Designing a nanobody against the ribonuclease VapC

An aromatic ring stands out on the surface of the target, the Paenibacillus ribonuclease VapC: it belongs to a phenylalanine that directly follows a proline in a helix. Every structure and every verdict on binding below is a computed prediction, untested by experiment.

Target sequence: MGYLFDTNAAIALHRLDSSLDRVIRQAEKDKENIFFSVITQSEFIAGLSTDTDLDLIPFLSGDFIAVDSEIAVKAGRIRREQKEKFARKLKTPDALILATAIINRLVLVTADQDLQFAESEYKVKMINFNRSES

Starting nanobody: QVQLVESGGALVQPGGSLRLSCAASGFTSNILFMRWYRQAPGKEREWVAGILLKSDKTSYEDSVEGRFTISRDDARNTVYLQMNSLKPEDTAVYYCAALVRRKRGSLTLYWGQGTQVTVSS

This is the structural model for those sequences.
């Protein structure tokens, strides 16, 4: 079961943040790969000051998991269900990343505690890499 | 495939210094960063230091910052760990690791065999 790093995890990887070390070691111990969504690619690039920084961020030059129709439909259903059943306003980028993890059976790696509902509601395995934030 | 070979581990007295080397070979152009980890007896393997190969940005675990320095020789795909002011708690097997982009999609971590560092009087 591979790992899907969200945008905050991708930022932490770029900064060589030690909070990710346990997750990276666990992925290697399990002989699993680390993946990113095209949504994370877009969000990371939006945070750059210029395109000249792209050469310094080598994971951005690789392939990313695309959003196909199956992922898009799943994300739309999640957003509708969350709003209708729980009055939760899940943003489209988060829903697409969550749907990518569900469809591809990936462990979602995130610092976002607002996504914890997905573990029980959608049976997504999750790792919060900033767990010791207290 | 990438192969990593560590060297330089030794027995040293407290306060001493060592330089570890990690030589990478194979498809080294796809290495994104290299890291040092260590594993003390009875403990889990822990991160020590890392370097992004394109930018030379470095980072260190708190207990080694100021004492250890990671650097590289990009002409030879070799990464070094200079360890100064060594303490008995630095005793461990030191592993080199490389994060590599494979097949244009995923990142995979490759490990070396390890080199033993022992700090004791």
């Amino acid at each position: 079961m591979g790992y899907l790093f969200d945008t905050n995890a991708a930022i932490a990887l770029h900064r060589l943040d030690s909070s990710l070390d346990r997750v990276i070691r666990q992925a290697e111990k399990d002989k699993e790969n680390i993946f990113f969504s095209v949504i994370t690619q877009s969000e990371f690039i939006a945070g750059l000051s210029t395109d000249t920084d792209l050469d310094l961020i080598p994971f951005l030059s690789g392939d990313f998991i695309a959003v196909d129709s199956e992922i898009a439909v799943k994300a739309g259903r999640i957003r509708r269900e969350q709003k209708e059943k729980f009055a939760r306003k899940l943003k489209t980028p988060d829903a697409l990343i969550l749907a990518t993890a569900i469809i591809n059976r990936l462990v979602l790696v995130t610092a976002d505690q607002d996504l914890q509902f997905a573990e029980s509601e959608y049976k997504v395995k999750m790792i919060n890499f900033n767990r010791s934030e207290s | 495939q990438v192969q990593l070979v560590e060297s330089g581990g030794a027995l040293v007295q407290p306060g001493g210094s060592l330089r570890l080397s990690c030589a990478a070979s194979g498809f080294t152009s796809n290495i994104l960063f290299m890291r040092w980890y260590r594993q003390a007896p009875g403990k889990e393997r822990e991160w020590v230091a890392g370097i992004l190969l394109k930018s030379d940005k470095t980072s260190y675990e708190d207990s080694v910052e100021g004492r250890f320095t990671i650097s590289r020789d990009d002409a030879r795909n070799t990464v070094y760990l200079q360890m100064n002011s060594l303490k008995p708690e630095d005793t461990a097997v030191y592993y080199c690791a490389a994060l590599v982009r494979r097949k244009r999609g995923s990142l995979t971590l490759y490990w070396g065999q390890g080199t033993q560092v022992t700090v004791s009087s």

That phenylalanine is target Phe59. Numbering runs sequentially along each chain, with no antibody scheme. The binder's variable loops are CDR1, CDR2 and CDR3. The starting nanobody, initially the best design so far, has no reliable placement on the target.

Q: What does R35Q/K103R do in CDR1 and CDR3?

A: It ranks lower than the start and is dropped. Glutamine removes a positive charge, while arginine preserves one. Neither design can be placed reliably, so contacts offer no explanation.

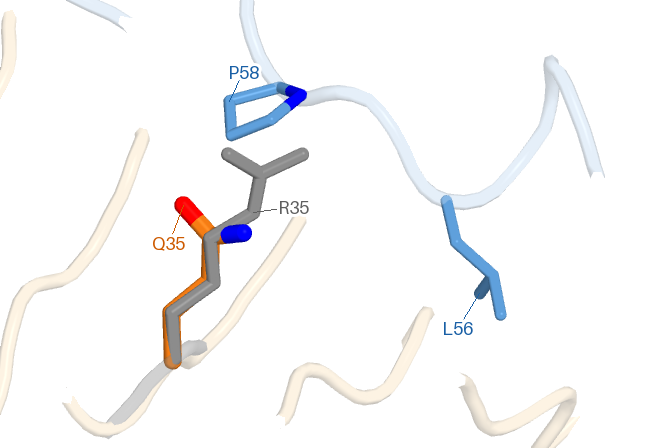
R35Q is overlaid near target Leu56 and Pro58, with the old side chain gray, the new one orange and target residues blue. Throughout, dashed lines are the polar contacts of just the one model drawn; some don't hold up in repeat predictions, and the text doesn't count them.

Q: How does S59R/L99K, in CDR2 and CDR3, fare?

A: It comes out behind in the prediction, and the start stays. Both changes add long, positive side chains, but the binding position remains uncertain, as does the cause.

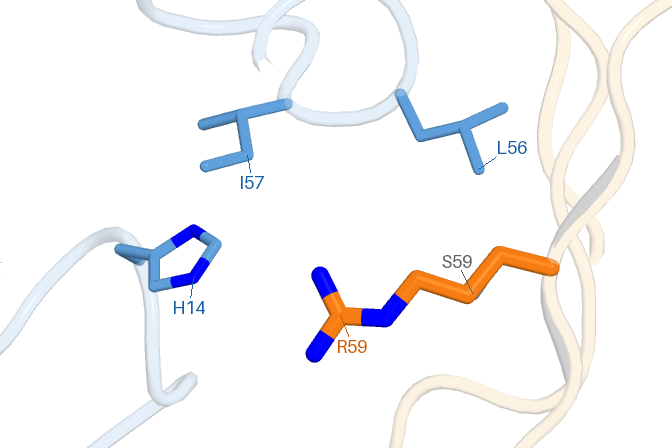
S59R is overlaid near target His14, Leu56 and Ile57.

Q: What follows from F33D/L109A, in CDR1 and CDR3?

A: The pair is predicted to strengthen binding and becomes the best design so far. The nanobody now adopts a credible pose, with its Asp33 against target Leu16 and its Ala109 making no lasting contact. Removing hydrophobic bulk may help it settle, though this trial cannot say which change matters.

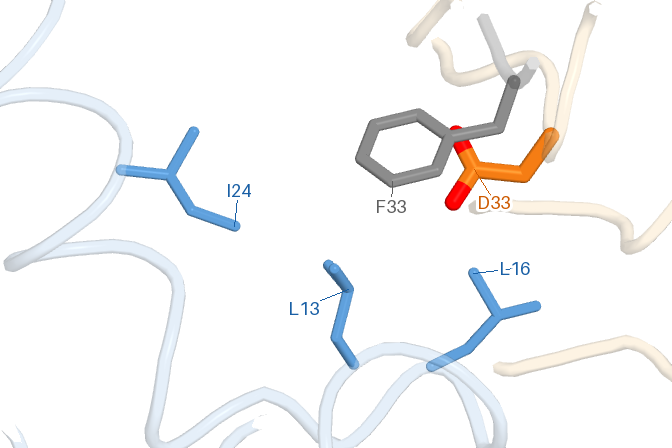
F33D is shown with target Leu13, Leu16 and Ile24.

Q: What happens when D33Y/R101F puts aromatic rings in CDR1 and CDR3?

A: The design ranks lower and is set aside. Binder Arg101 had rested against target Phe36, Pro58, Phe59 and Gly62, hydrogen bonding to the backbone of Phe59 and Asp63. Phenylalanine's ring cannot make those bonds, which may explain why the pose becomes uncertain. Tyrosine could also crowd target Leu16.

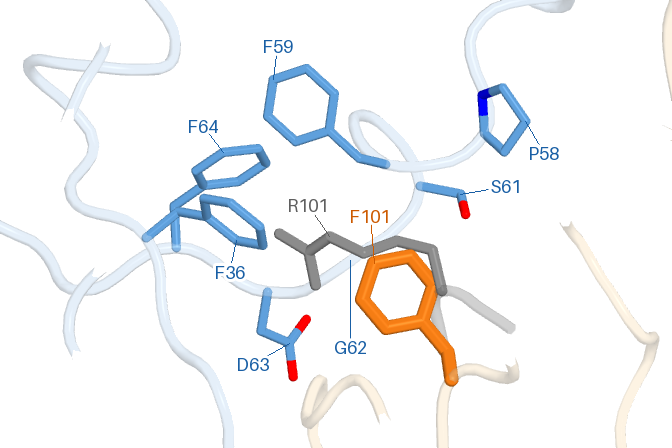
R101F is shown with target Phe36, Pro58, Phe59 and Asp63.

Q: How does N30S/L52W, in CDR1 and CDR2, compare?

A: It falls far behind in the prediction and is discarded. Binder Asn30 had only grazed target Pro58 and Ser61, whereas binder Leu52 lay against target His14 and Leu16. No dependable pose remains. Tryptophan may be too large for that spot, but its effect is not isolated.

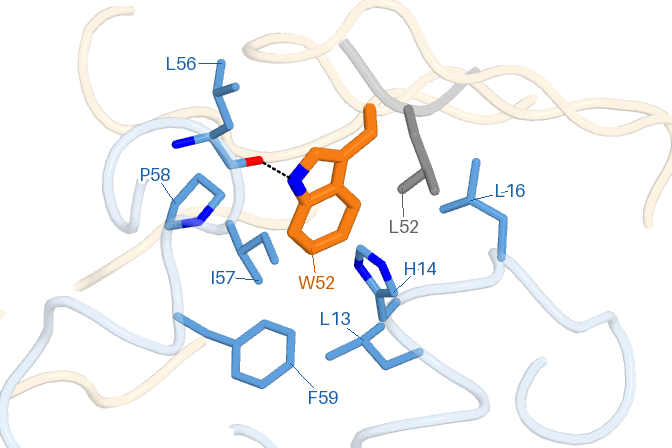
L52W appears with target Leu13, His14 and Leu16.

Q: What does R101I do alone?

A: It is predicted to weaken binding greatly, so binder Arg101 stays. With isoleucine, the nanobody has no reliable placement. Since phenylalanine also accompanied a loss here, hydrophobic bulk seems insufficient: the site probably needs arginine's reach and its hydrogen bonds to the target backbone.

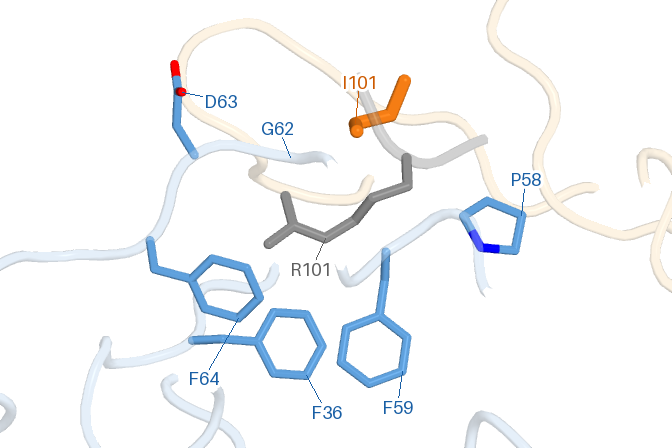
R101I appears with target Phe36, Phe59, Gly62 and Asp63.

Q: What comes of replacing lysines in CDR2 and CDR3 with K57I/K103E?

A: The result ranks lower, and both lysines remain. Binder position 57 only brushes target Leu16 either way. Binder Lys103 had shared a backbone hydrogen bond with target Asp63, which Glu103 hardly contacts, and binder Arg101 loses touch with target Pro58. Repulsion between glutamate and aspartate may displace the loop.

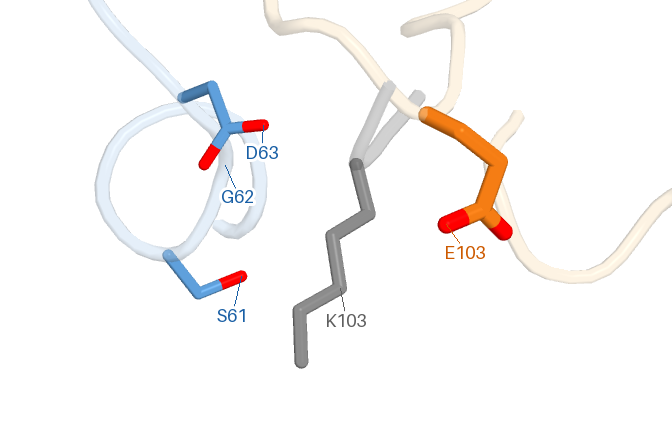
K103E is drawn with target Ser61, Gly62 and Asp63.

Q: Where does K54M/T58V, both in CDR2, leave the design?

A: It comes out far ahead in the prediction, and both changes carry forward. Binder Lys54 had leaned on target Leu56; Met54 instead meets target Phe44 and Ile57, plausible partners for a flexible, nonpolar side chain. Binder position 58 still just skims target Leu16.

Elsewhere, binder Arg35 gains a salt bridge to target Asp21, and binder Lys57 reaches target Arg15. The framework gives up contacts from Tyr37 and Arg45 to target Arg25, and from Trp47 to target Asp21. With so much rearranged, the gain has no single evident source.

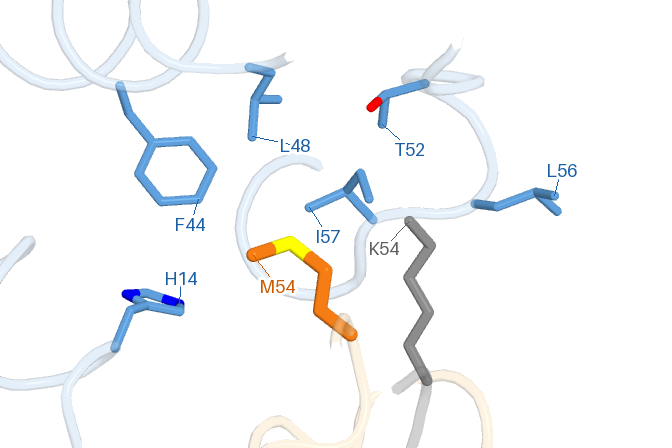
K54M is drawn with target Phe44, Leu56 and Ile57.

Q: What is the effect of L52K/V58T in the same loop?

A: It ranks far lower and is not kept. Binder Leu52 had sat against target His14, binder Val58 was peripheral, and the variant cannot be placed with confidence. Both lysine and tryptophan at 52 accompany large losses, suggesting a preference for a medium-sized hydrophobic residue.

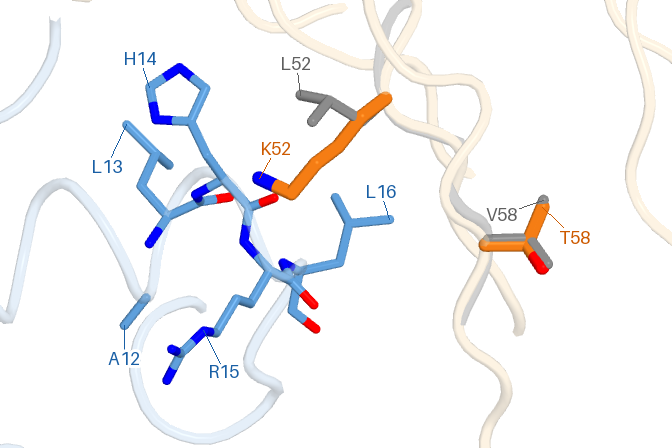
L52K/V58T is overlaid near target His14, Arg15 and Leu16.

Q: What happens when A109L restores the original CDR3 leucine?

A: The change is predicted to strengthen binding and joins the best design so far. Alanine scarcely reached target Glu28, while leucine lies against both Ile24 and Glu28 on the target helix. Better filling there apparently outweighs a lost contact between binder Leu32 and target Phe59. This also suggests that F33D drove the earlier gain from F33D/L109A.

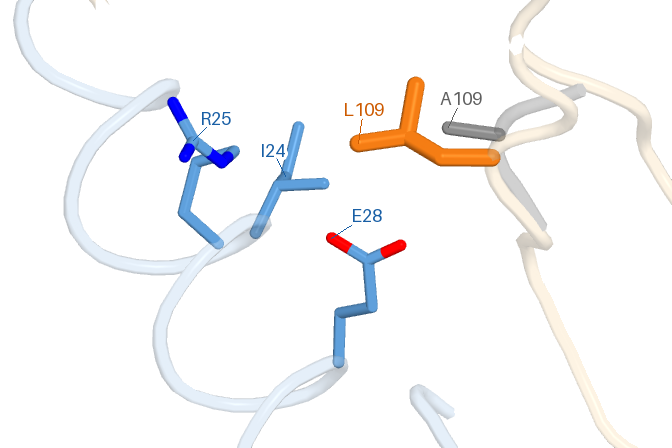
A109L is shown with target Ile24, Arg25 and Glu28.

Q: How does S59I/S106R, enlarging serines in CDR2 and CDR3, turn out?

A: It lands far behind in the prediction, so the serines stay. Binder Ser59 had hydrogen bonded to the backbone of target Leu16, and binder Ser106 to target Asn33 and the backbone of Ile34. These bonds vanish, although Ile59 touches target Arg15 and Leu16, and Arg106 touches target Asn33 and Phe35. The pose shifts, and binder Asn30, Leu52 and Arg101 lose contacts too. Small hydroxyl groups probably suit these close approaches to the backbone.

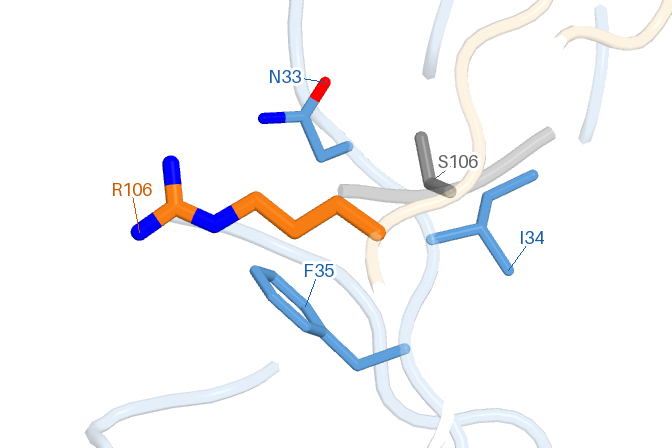
S106R appears with target Asn33, Ile34 and Phe35.

Q: What does L107F do in CDR3?

A: It ranks lower, and leucine is retained. Binder Leu107 nestles among target Leu13, Ile34 and Phe36; phenylalanine trades Ile34 for target Phe59. Binder Leu99 picks up target Leu13, but binder Asn30, Leu32 and Arg101 lose contacts with target Ser61, Pro58 and Phe36, respectively. The larger ring seems to disturb its neighbours.

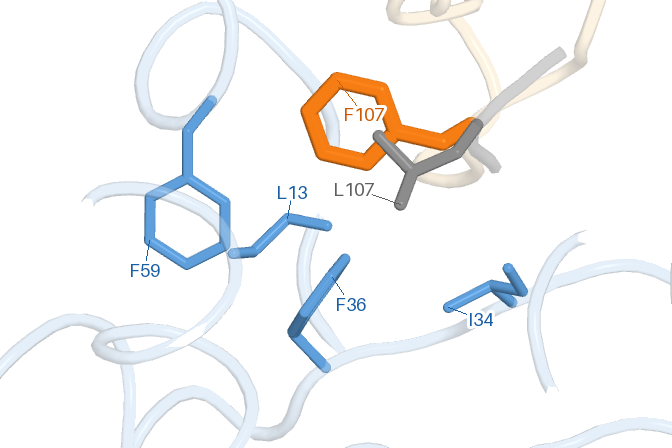
L107F is drawn with target Leu13, Ile34, Phe36 and Phe59.

Q: How does N30S/M54K fare in CDR1 and CDR2?

A: It comes out about level in the prediction and is not adopted. Binder Ser30 loses asparagine's hydrogen bond to target Ser61 and merely grazes Pro58. Binder Lys54 replaces methionine's contact with target Ile57 by touching Pro58 and hydrogen bonding to the backbone of Leu56. Binder Leu32 also regains target Phe59. These effects may cancel, or both positions may be tolerant.

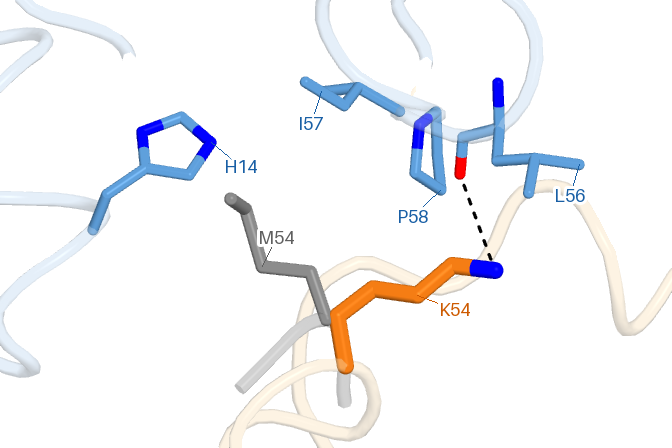
M54K appears with target Leu56, Ile57 and Pro58.

Q: What does V58T do alone?

A: Predicted binding is essentially unchanged, and valine stays. These similarly shaped residues both make only glancing contact with target Leu16. That points to L52K as the likely cause of the L52K/V58T loss. It also points to K54M in the K54M/T58V gain, though lysine's harmless return alongside N30S leaves that gain partly unexplained.

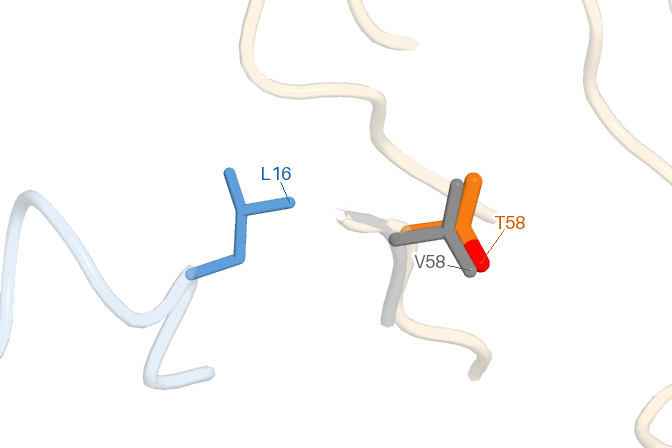
V58T is shown with target Leu16.

Q: What follows from S59F/R101E, in CDR2 and CDR3?

A: The pair is predicted to weaken binding sharply and is rejected. Binder Glu101 holds no stable contact, plausibly because a carboxylate cannot donate arginine's hydrogen bonds. The binder's new Phe59 touches target Arg15 and Leu16 but lacks serine's bond to the backbone. The pose moves, bringing binder Met54 and Ser55 to target Leu56 and binder Gly105 to target Ile34. Meanwhile, binder Asn30, Leu52 and Lys103 lose their links to target Ser61, His14 and Asp63, respectively.

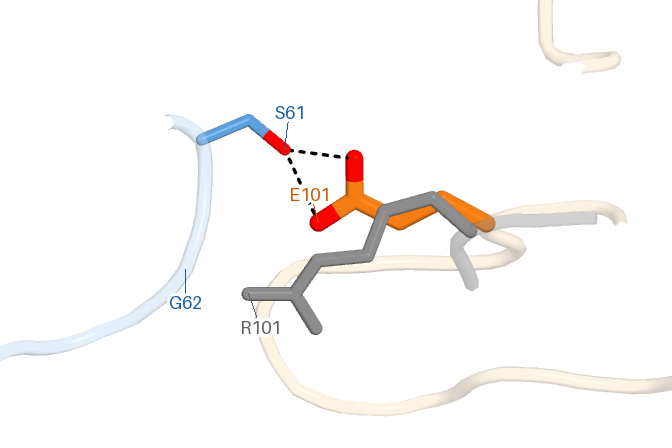
R101E is overlaid near target Ser61 and Gly62.

The best design overall carries F33D/K54M/T58V. It ranks far higher than the start and has a confidently predicted interface.

Final nanobody: QVQLVESGGALVQPGGSLRLSCAASGFTSNILDMRWYRQAPGKEREWVAGILLMSDKVSYEDSVEGRFTISRDDARNTVYLQMNSLKPEDTAVYYCAALVRRKRGSLTLYWGQGTQVTVSS

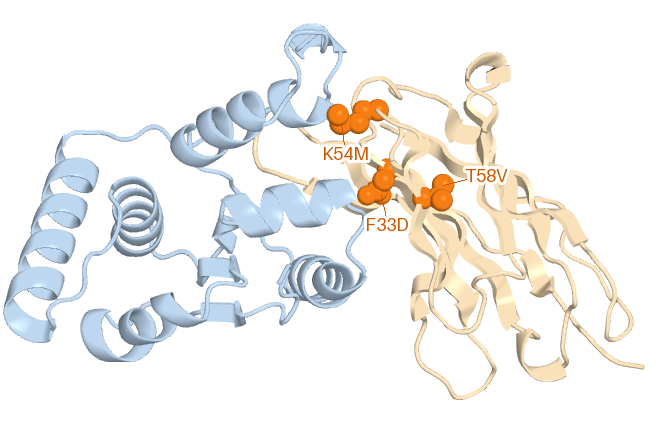
The final complex shows the target in pale blue and the binder in pale orange, with side chains that differ from the start as orange spheres.

Against this target, the predictions favor a CDR3 that combines hydrogen bonds to the target backbone with well-fitted hydrophobic contacts. The clearest preferences, each tested alone, are arginine at binder position 101 beside target Phe59 and Asp63, leucine at 107 among target Leu13, Ile34 and Phe36, and leucine at 109 against target Ile24 and Glu28.

Paired changes give less direct support to binder Asp33 and Leu52 near target Leu16, small hydrogen-bonding serines at binder positions 59 and 106, and binder Lys103 beside target Asp63. Methionine suits binder position 54, although lysine may also serve, and position 58 accepts valine or threonine. In the final model, binder Arg35 and framework Tyr37 engage target Asp21, while framework Trp111 meets target Arg25 and Glu28.

The predictions disfavor hydrophobic or acidic replacements for binder Arg101, a ring at 107 and a shrunken side chain at 109. More tentatively, they argue against bulk or positive charge at 52, an acid at 103 and large residues in place of the serines at 59 and 106.